Designing a minibinder against a DUF503 protein

The target is a DUF503 domain-containing protein from Bacillota.

Target sequence: MSHFIGTLIVELHIPQAHSLKEKRSVVKSVIARTREKFNVSVAEVDYHDMWQRAEIAVAVVSGSHTEVDRMLETILIFIQSSFSGDLISVNKEVL

Starting binder: DEEEEEPSRFRLRGEGVLRVVQDGEEIEFRDPLEGIASRREIREFWREMDEELRRAYQRAAEELDLEEPGRYSIRIRLQRLTPEELEEQ

The two are predicted to dock like this:
């Protein structure tokens, strides 16, 4: 195998959001910055209608398993620092 | 002692899961994970578990006649601890 696909699915809790509009603003900012900084595929994938929860999925590909691991770790740290709130769940897979 | 600006200790509960396929059947090896960590310490916890799973995968690939590819995942739930819960430690 000369390619690896890594996915990172994170669930965000945004306790300071008091409307759907505020939540979406936070989530869109995180997604946009993540996509710009790391050149990866990223999208909100669940909890679209909840004020204080969001689920974001990230996908990366590389010829190196080690590079996938490093990219996902770096992205996780970046997402963690990119909003005022908590990560509730982190799910990583490498195929 | 004094909490950081983010008085955040988190209870981590989760598992690393290694999935391999042998003779058309998926086999899972699970390694439970628990701990309490600050937001900063979560990075180290993640890295250590990632290395554990990678070593387990390499061992399984060497010792078993595996169908490719094997897969591993890490799943962690994080729960912010209240000051009261933290004092129970």
């Amino acid at each position: 195998m000369s390619h690896f696909i890594g996915t990172l699915i994170v669930e965000l809790h945004i306790p300071q959001a008091h409307s759907l509009k505020e939540k979406r603003s936070v989530v869109k900012s995180v997604i946009a910055r993540t996509r710009e900084k790391f050149n990866v595929s990223v999208a909100e994938v669940d909890y679209h209608d909840m004020w204080q929860r969001a689920e974001i999925a990230v996908a990366v590909v590389s010829g190196s398993h080690t590079e996938v691991d490093r990219m996902l770790e770096t992205i996780l740290i970046f997402i963690q620092s990119s909003f005022s709130g908590d990560l509730i769940s982190v799910n990583k897979e490498v195929l | 002692d004094e909490e950081e600006e983010e008085p955040s200790r988190f209870r981590l509960r989760g598992e690393g899961v290694l999935r391999v396929v042998q003779d058309g059947e998926e086999i899972e090896f699970r390694d439970p994970l628990e701990g309490i960590a600050s937001r900063r310490e979560i990075r180290e916890f993640w890295r250590e578990m990632d290395e554990e799973l990678r070593r387990a995968y390499q061992r399984a690939a060497e010792e078993l006649d595996l169908e490719e590819p094997g897969r591993y995942s890490i799943r962690i739930r994080l729960q912010r601890l209240t000051p009261e819960e933290l004092e129970e430690q």

Every structure and outcome here is computed by a predictive model rather than measured.

Problem: True or false: the binder with Asp50Asn and Leu78Ser is predicted to outperform the starting design, our baseline.

Solution: False, the two would tie. Helix residue Asp50 forms a salt bridge with the target's Lys92 but sits near the like-charged Asp69, while strand residue Leu78 makes a backbone hydrogen bond with the target's Ile88. The variant cannot be placed reliably, so contacts do not explain the tie. Neither swap is kept.

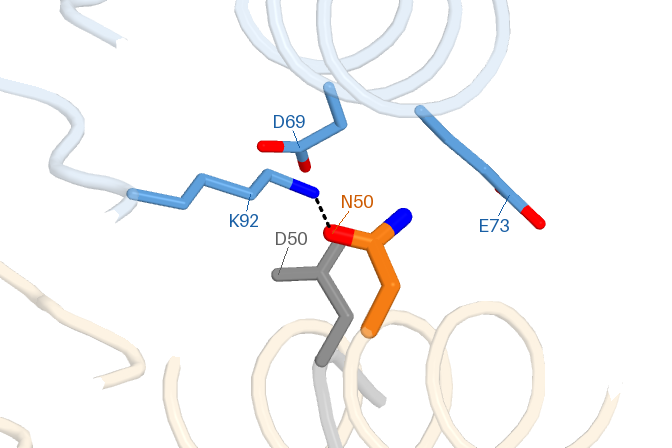
Asp50Asn near the target's Asp69, Glu73 and Lys92, with the old side chain gray, the new one orange and target residues blue. Only one of the repeated predictions is pictured each time, with dashes for its possible hydrogen bonds; the description keeps to bonds found in a majority of the models.

Problem: Give me a call on Leu78Lys: keep, cut, or indifferent?

Solution: Cut; predicted binding worsens. Leu78 pairs with the target's Ile88, whereas the lysine variant has no dependable docked structure. A charge may be unwelcome near the target's nonpolar Leu87 and Val90.

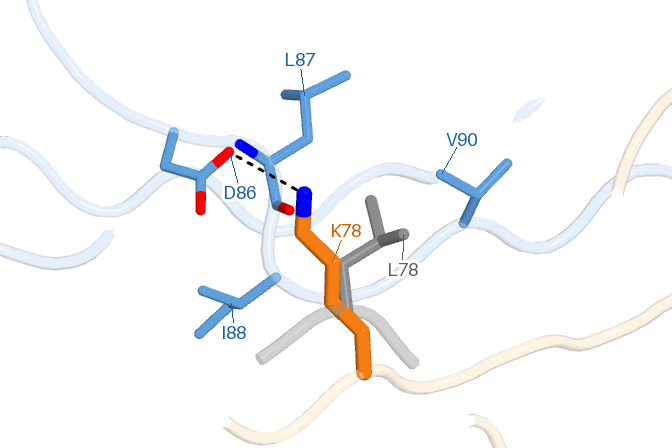
Leu78Lys with the target's Asp86, Leu87, Ile88 and Val90.

Problem: Is it correct to say that Tyr72Ile with Leu78Phe is predicted to beat the baseline?

Solution: Incorrect; modelled performance is on par. Both strand positions keep their backbone hydrogen bonds, and Phe78 reaches the target's Val90. But Ile72 gives up the tyrosine's contacts with the target's His65, Asp69 and Lys92, and the binder's helix loses touch with Gln80 and Leu8. Gains and losses may cancel, and the baseline stands.

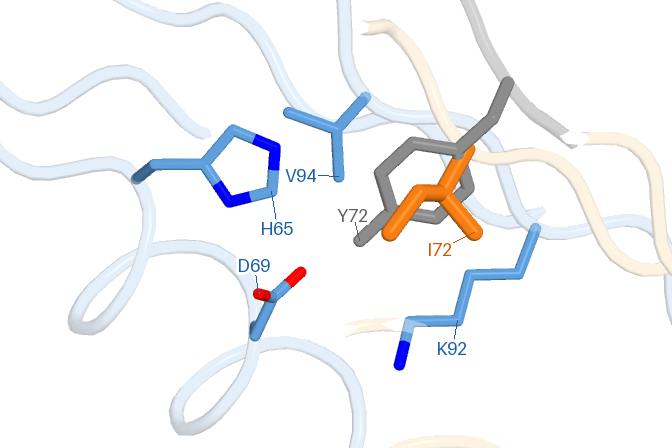
Tyr72Ile with the target's His65, Asp69, Lys92 and Val94.

Problem: What is the expected affinity change for Leu78Met?

Solution: An increase. Met78 retains the backbone bond to the target's Ile88 and also lies against Leu87 and Val90. Its flexible, unbranched side chain probably reaches a nonpolar patch that leucine misses. This variant becomes the baseline.

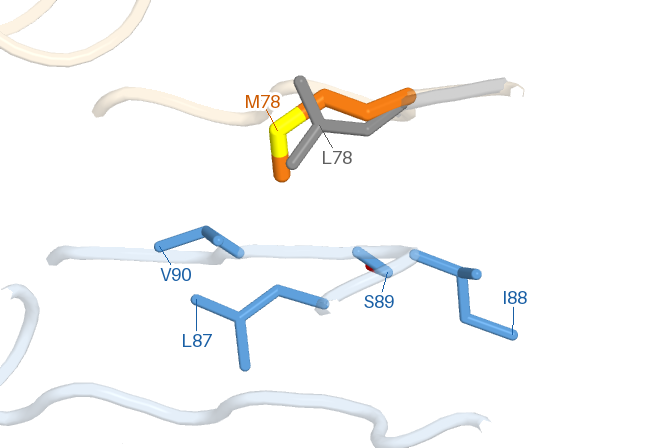
Leu78Met with the target's Leu87, Ile88, Ser89 and Val90.

Problem: True or false: Arg54Lys with Ile74His would outperform the baseline in predicted binding.

Solution: False, it would underperform by a wide margin. In the baseline, helix residue Arg54 forms a salt bridge with the target's Asp69, and Ile74 pairs its backbone with the target's Lys92. The variant's placement is uncertain. A polar ring may disturb the strand pairing, but neither swap can be singled out, and both are dropped.

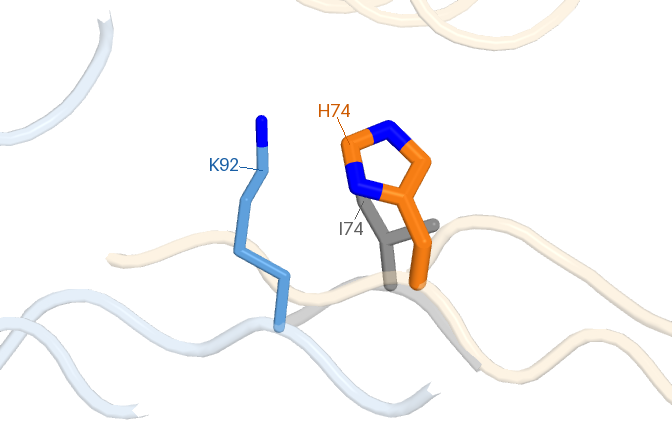
Ile74His beside the target's Lys92.

Problem: What is your call on Arg54Trp with Arg75Tyr: keep, cut, or indifferent?

Solution: Keep; predicted binding improves. Trp54 trades the salt bridge for contact with the target's Phe4 and His65, while strand residue Tyr75 covers Ser89 as well as the Asn91 that arginine touched. The binder's Tyr72 loses its hydrogen bond to Asp69 but gains side-chain contact with Val94. Broad aromatic surfaces plausibly outweigh the lost polar bonds, and the pair enters the baseline with shared credit.

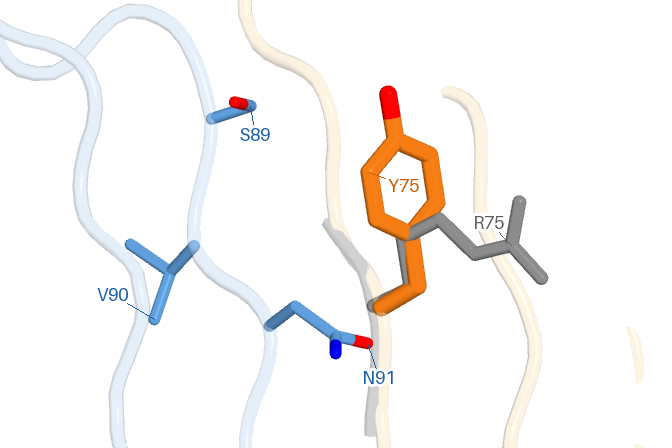
Arg75Tyr with the target's Ser89, Val90 and Asn91.

Problem: Is it correct that Arg39Lys with Arg71Gln outperforms the baseline in the model?

Solution: Incorrect; it underperforms. On the helix, Lys39 preserves the salt bridge to the target's Asp86, but exchanges contact with Gln80 for a hydrogen bond to the Gly85 backbone. On the strand, Gln71 touches the target's Leu95 as arginine did. Losing arginine's reach or a positive charge could matter, though the contacts give no clear cause. Both arginines stay.

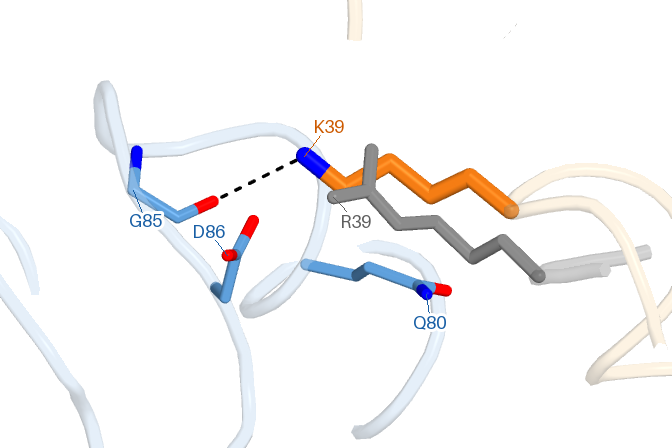
Arg39Lys with the target's Gln80, Gly85 and Asp86.

Problem: What affinity change is expected from Arg47Tyr?

Solution: A decrease. Helix residue Arg47 lies along the target's Glu73 and forms a salt bridge with it, whereas tyrosine only grazes Asp69 and Glu73. This acidic face of the target's helix seems better served by a positive charge than by a ring. Arg47 stays.

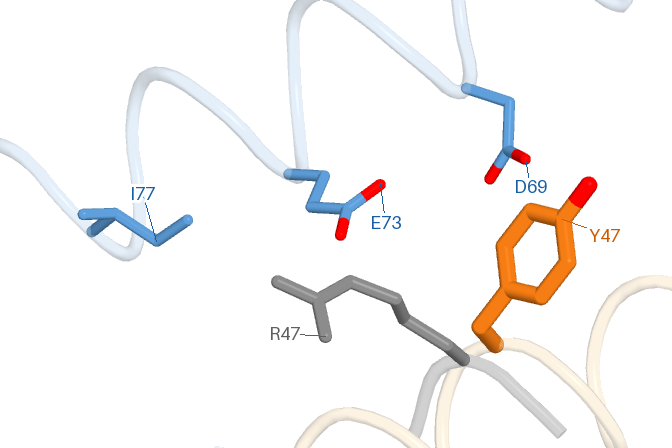
Arg47Tyr with the target's Asp69, Glu73 and Ile77.

Problem: True or false: Tyr75Arg with Arg77Met is predicted to bind better than the baseline.

Solution: False, it would underperform. Arg75 keeps the target's Asn91 but lets go of Ser89. Further along the strand, Met77 removes a like-charge encounter with the target's Arg53, yet merely brushes Ile88 and Ser89, where Arg77 rested against Ser89. Thinner coverage of the target's strand may explain the decline. Neither swap is kept.

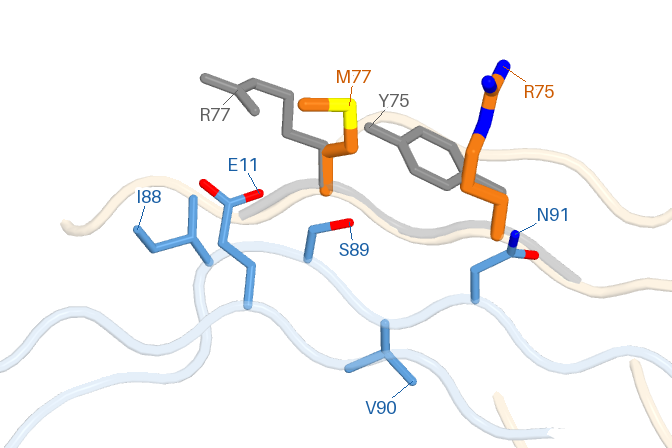
Tyr75Arg and Arg77Met with the target's Glu11, Ile88, Ser89, Val90 and Asn91.

Problem: Give me a call on Trp54Gln: keep, cut, or indifferent?

Solution: Cut; modelled binding worsens. Gln54 hydrogen-bonds to the target's Asp69 but abandons Phe4 and His65, and the binder's Tyr72 switches its hydrogen bond from His65 to Asp69. This step isolates position 54, and suggests that covering the target's rings is worth more than a polar bond to Asp69.

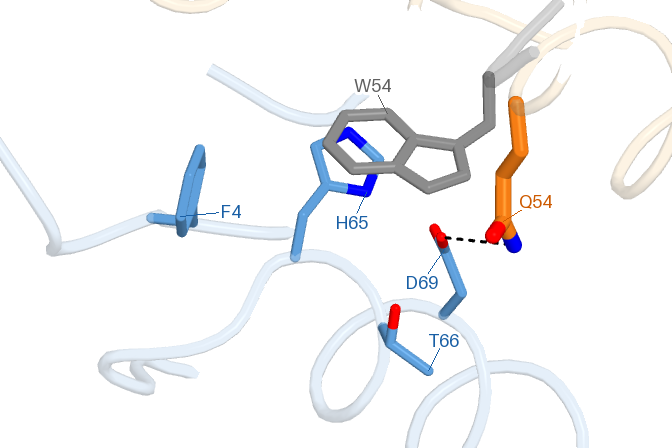
Trp54Gln with the target's Phe4, His65, Thr66 and Asp69.

Problem: Is it correct to expect Ile76Val with Met78Leu to outperform the baseline?

Solution: Incorrect; it is predicted to fall far behind. The backbone bonds to the target's Val90 and Ile88 survive, but Leu78 touches only Ser89 with its side chain, losing methionine's hold on Leu87 and Val90. That agrees with the earlier gain from methionine, and the smaller Val76 may add to the damage. The baseline stands.

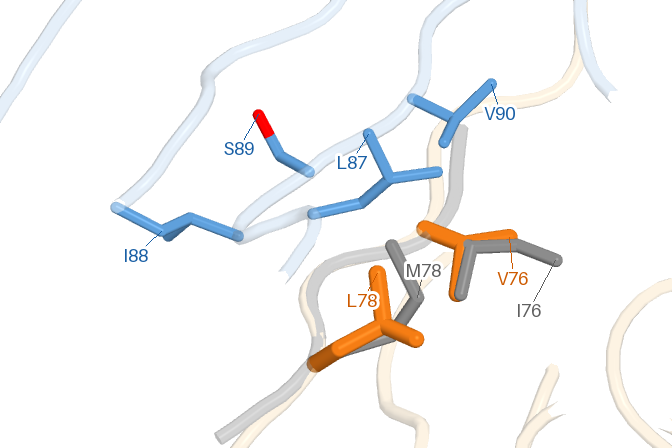
Ile76Val and Met78Leu with the target's Leu87, Ile88, Ser89 and Val90.

Problem: What is the expected affinity change for Pro69Ile?

Solution: A large decrease. The binder's Pro69 sits in a loop against the target's Met1, while isoleucine finds no lasting partner. The effects spread: Arg47 loses its salt bridge to the target's Glu73, Trp54 leaves Phe4, and Tyr72 turns from His65 to Asp69. Proline's rigidity probably helps position the neighboring strand and helix, and it stays.

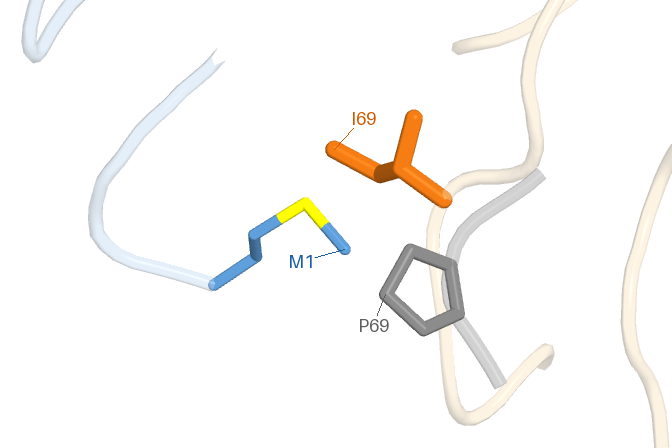
Pro69Ile near the target's Met1.

Problem: True or false: Arg39Gln with Ile76Pro would beat the baseline in predicted binding.

Solution: False, it would do far worse. The model finds no trustworthy arrangement, so only general chemistry guides us. Glutamine cannot replace Arg39's salt bridge to the target's Asp86, and proline lacks the backbone NH used in strand pairing, where Ile76 bonds to the target's Val90. Either could be costly, and both are dropped.

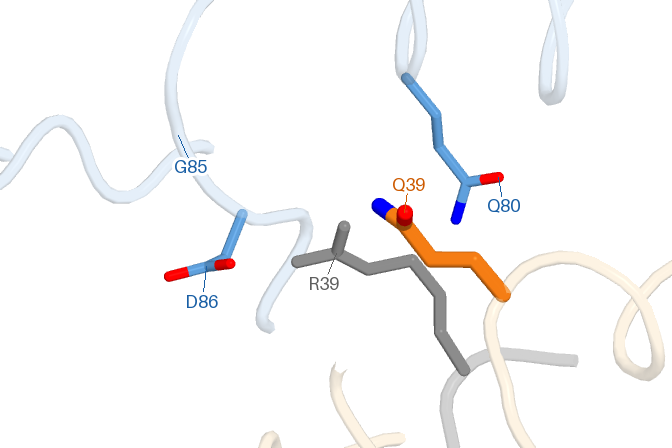
Arg39Gln with the target's Gln80, Gly85 and Asp86.

Problem: Keep, cut, or indifferent: what is your call on Trp46Phe with Asp50Leu?

Solution: Cut; predicted binding worsens sharply. Helix residue Trp46 spans the target's Val90 and Lys92, whereas Phe46 meets Leu87 and Val90. Leu50 touches the target's Leu76 but forfeits the salt bridge to Lys92. Arg47 also loses its bridge to Glu73, and Trp54 leaves both Phe4 and His65, suggesting that the pair unseats the binder's helix.

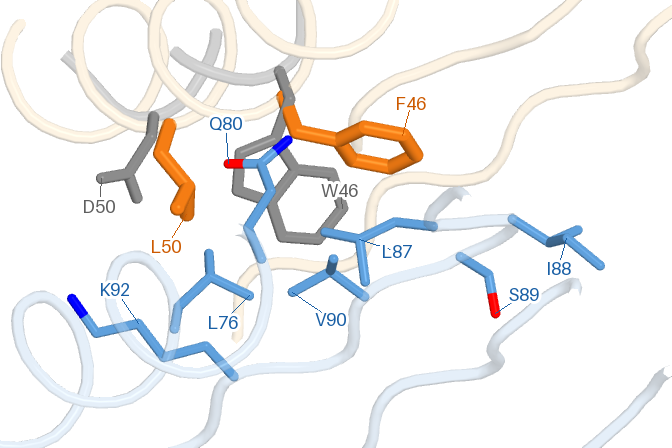
Trp46Phe and Asp50Leu, with the old binder laid onto the new pose, beside the target's Leu76, Gln80, Leu87, Ile88, Ser89, Val90 and Lys92.

Problem: Is it correct to say that Trp54Phe with Ile74Tyr is predicted to outperform the baseline?

Solution: Incorrect; it underperforms badly. Trp54 covers the target's Phe4 and His65, and Ile74 pairs with Lys92, but the variant cannot be docked with any certainty. As with histidine earlier, a ring at position 74 accompanies a steep fall. Crowding is plausible, though position 54 changes in both steps. Neither swap is kept.

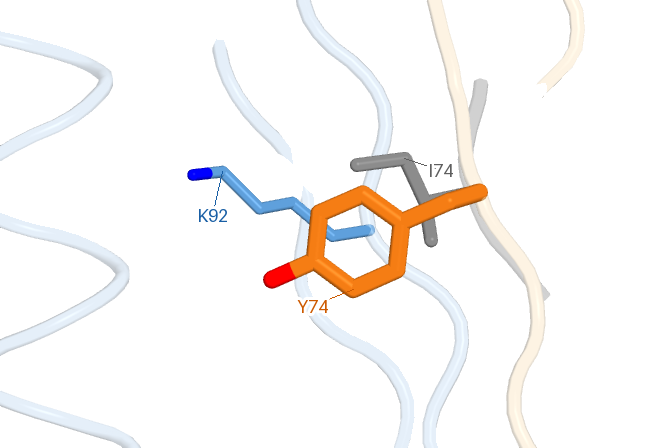
Ile74Tyr beside the target's Lys92.

Problem: What affinity change is expected from Asp50Ser with Ile76Leu?

Solution: A large increase. Ser50 holds the target's Lys92 by a hydrogen bond in place of a salt bridge, and no longer sets a negative charge near Asp69. Leu76 keeps the backbone bond to the target's Val90, and the binder's Tyr72 settles against Lys92. Relief of repulsion is a plausible cause, but leucine may contribute in ways the contacts do not show. Both swaps are kept.

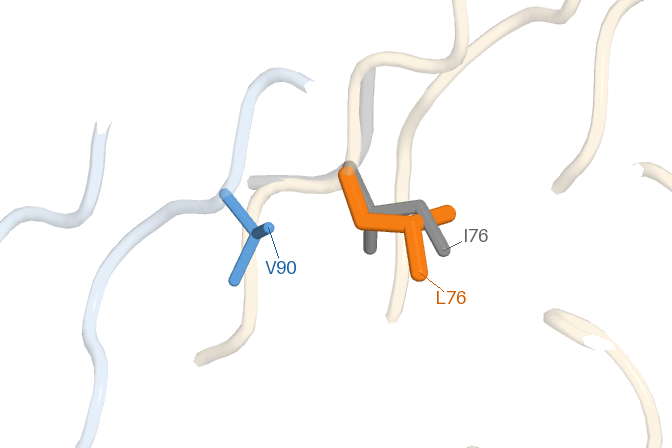
Ile76Leu beside the target's Val90.

That step gives the best design overall, which carries Asp50Ser, Arg54Trp, Arg75Tyr, Ile76Leu and Leu78Met. It has a confidently modelled interface and is predicted to bind far better than the start.

Final binder: DEEEEEPSRFRLRGEGVLRVVQDGEEIEFRDPLEGIASRREIREFWREMSEELWRAYQRAAEELDLEEPGRYSIYLRMQRLTPEELEEQ

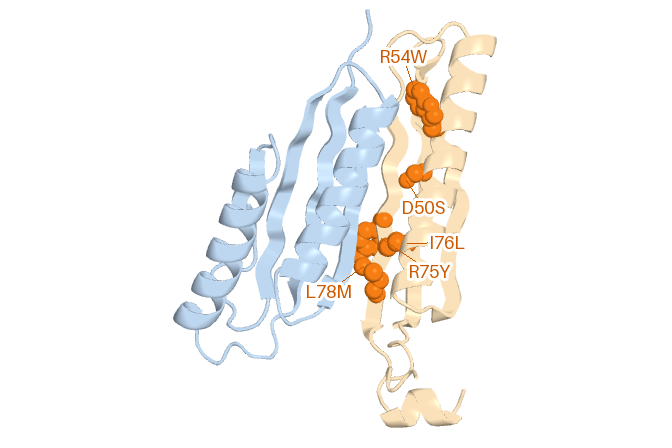
The whole final complex, with the target pale blue, the binder pale orange and side chains that differ from the start as orange spheres.

What does this target want? The predictions favor a binder strand that pairs with the target's strand, with positions 72, 74, 76 and 78 bonding to the backbones of Val94, Lys92, Val90 and Ile88. They favor methionine at 78 to reach the target's Leu87 and Val90. The best design also has aliphatic side chains at 74 and 76 and tyrosines at 72 and 75, although these are never tested alone.

On the binder's helix, the predictions favor tryptophan at 54 over the target's Phe4 and His65, and arginine at 47 against Glu73. With less certainty, they favor tryptophan at 46 against Leu8, Leu76, Val90 and Lys92, a small neutral polar residue at 50 for Lys92, and arginine at 39, which joins the binder's Arg80 in bridging to Asp86.

They argue against lysine at 78, glutamine at 54, tyrosine at 47 and replacing the loop's Pro69 with isoleucine. On the weaker evidence of paired swaps, they also discourage rings at 74, proline within the pairing strand, and a negative charge beside the target's Asp69.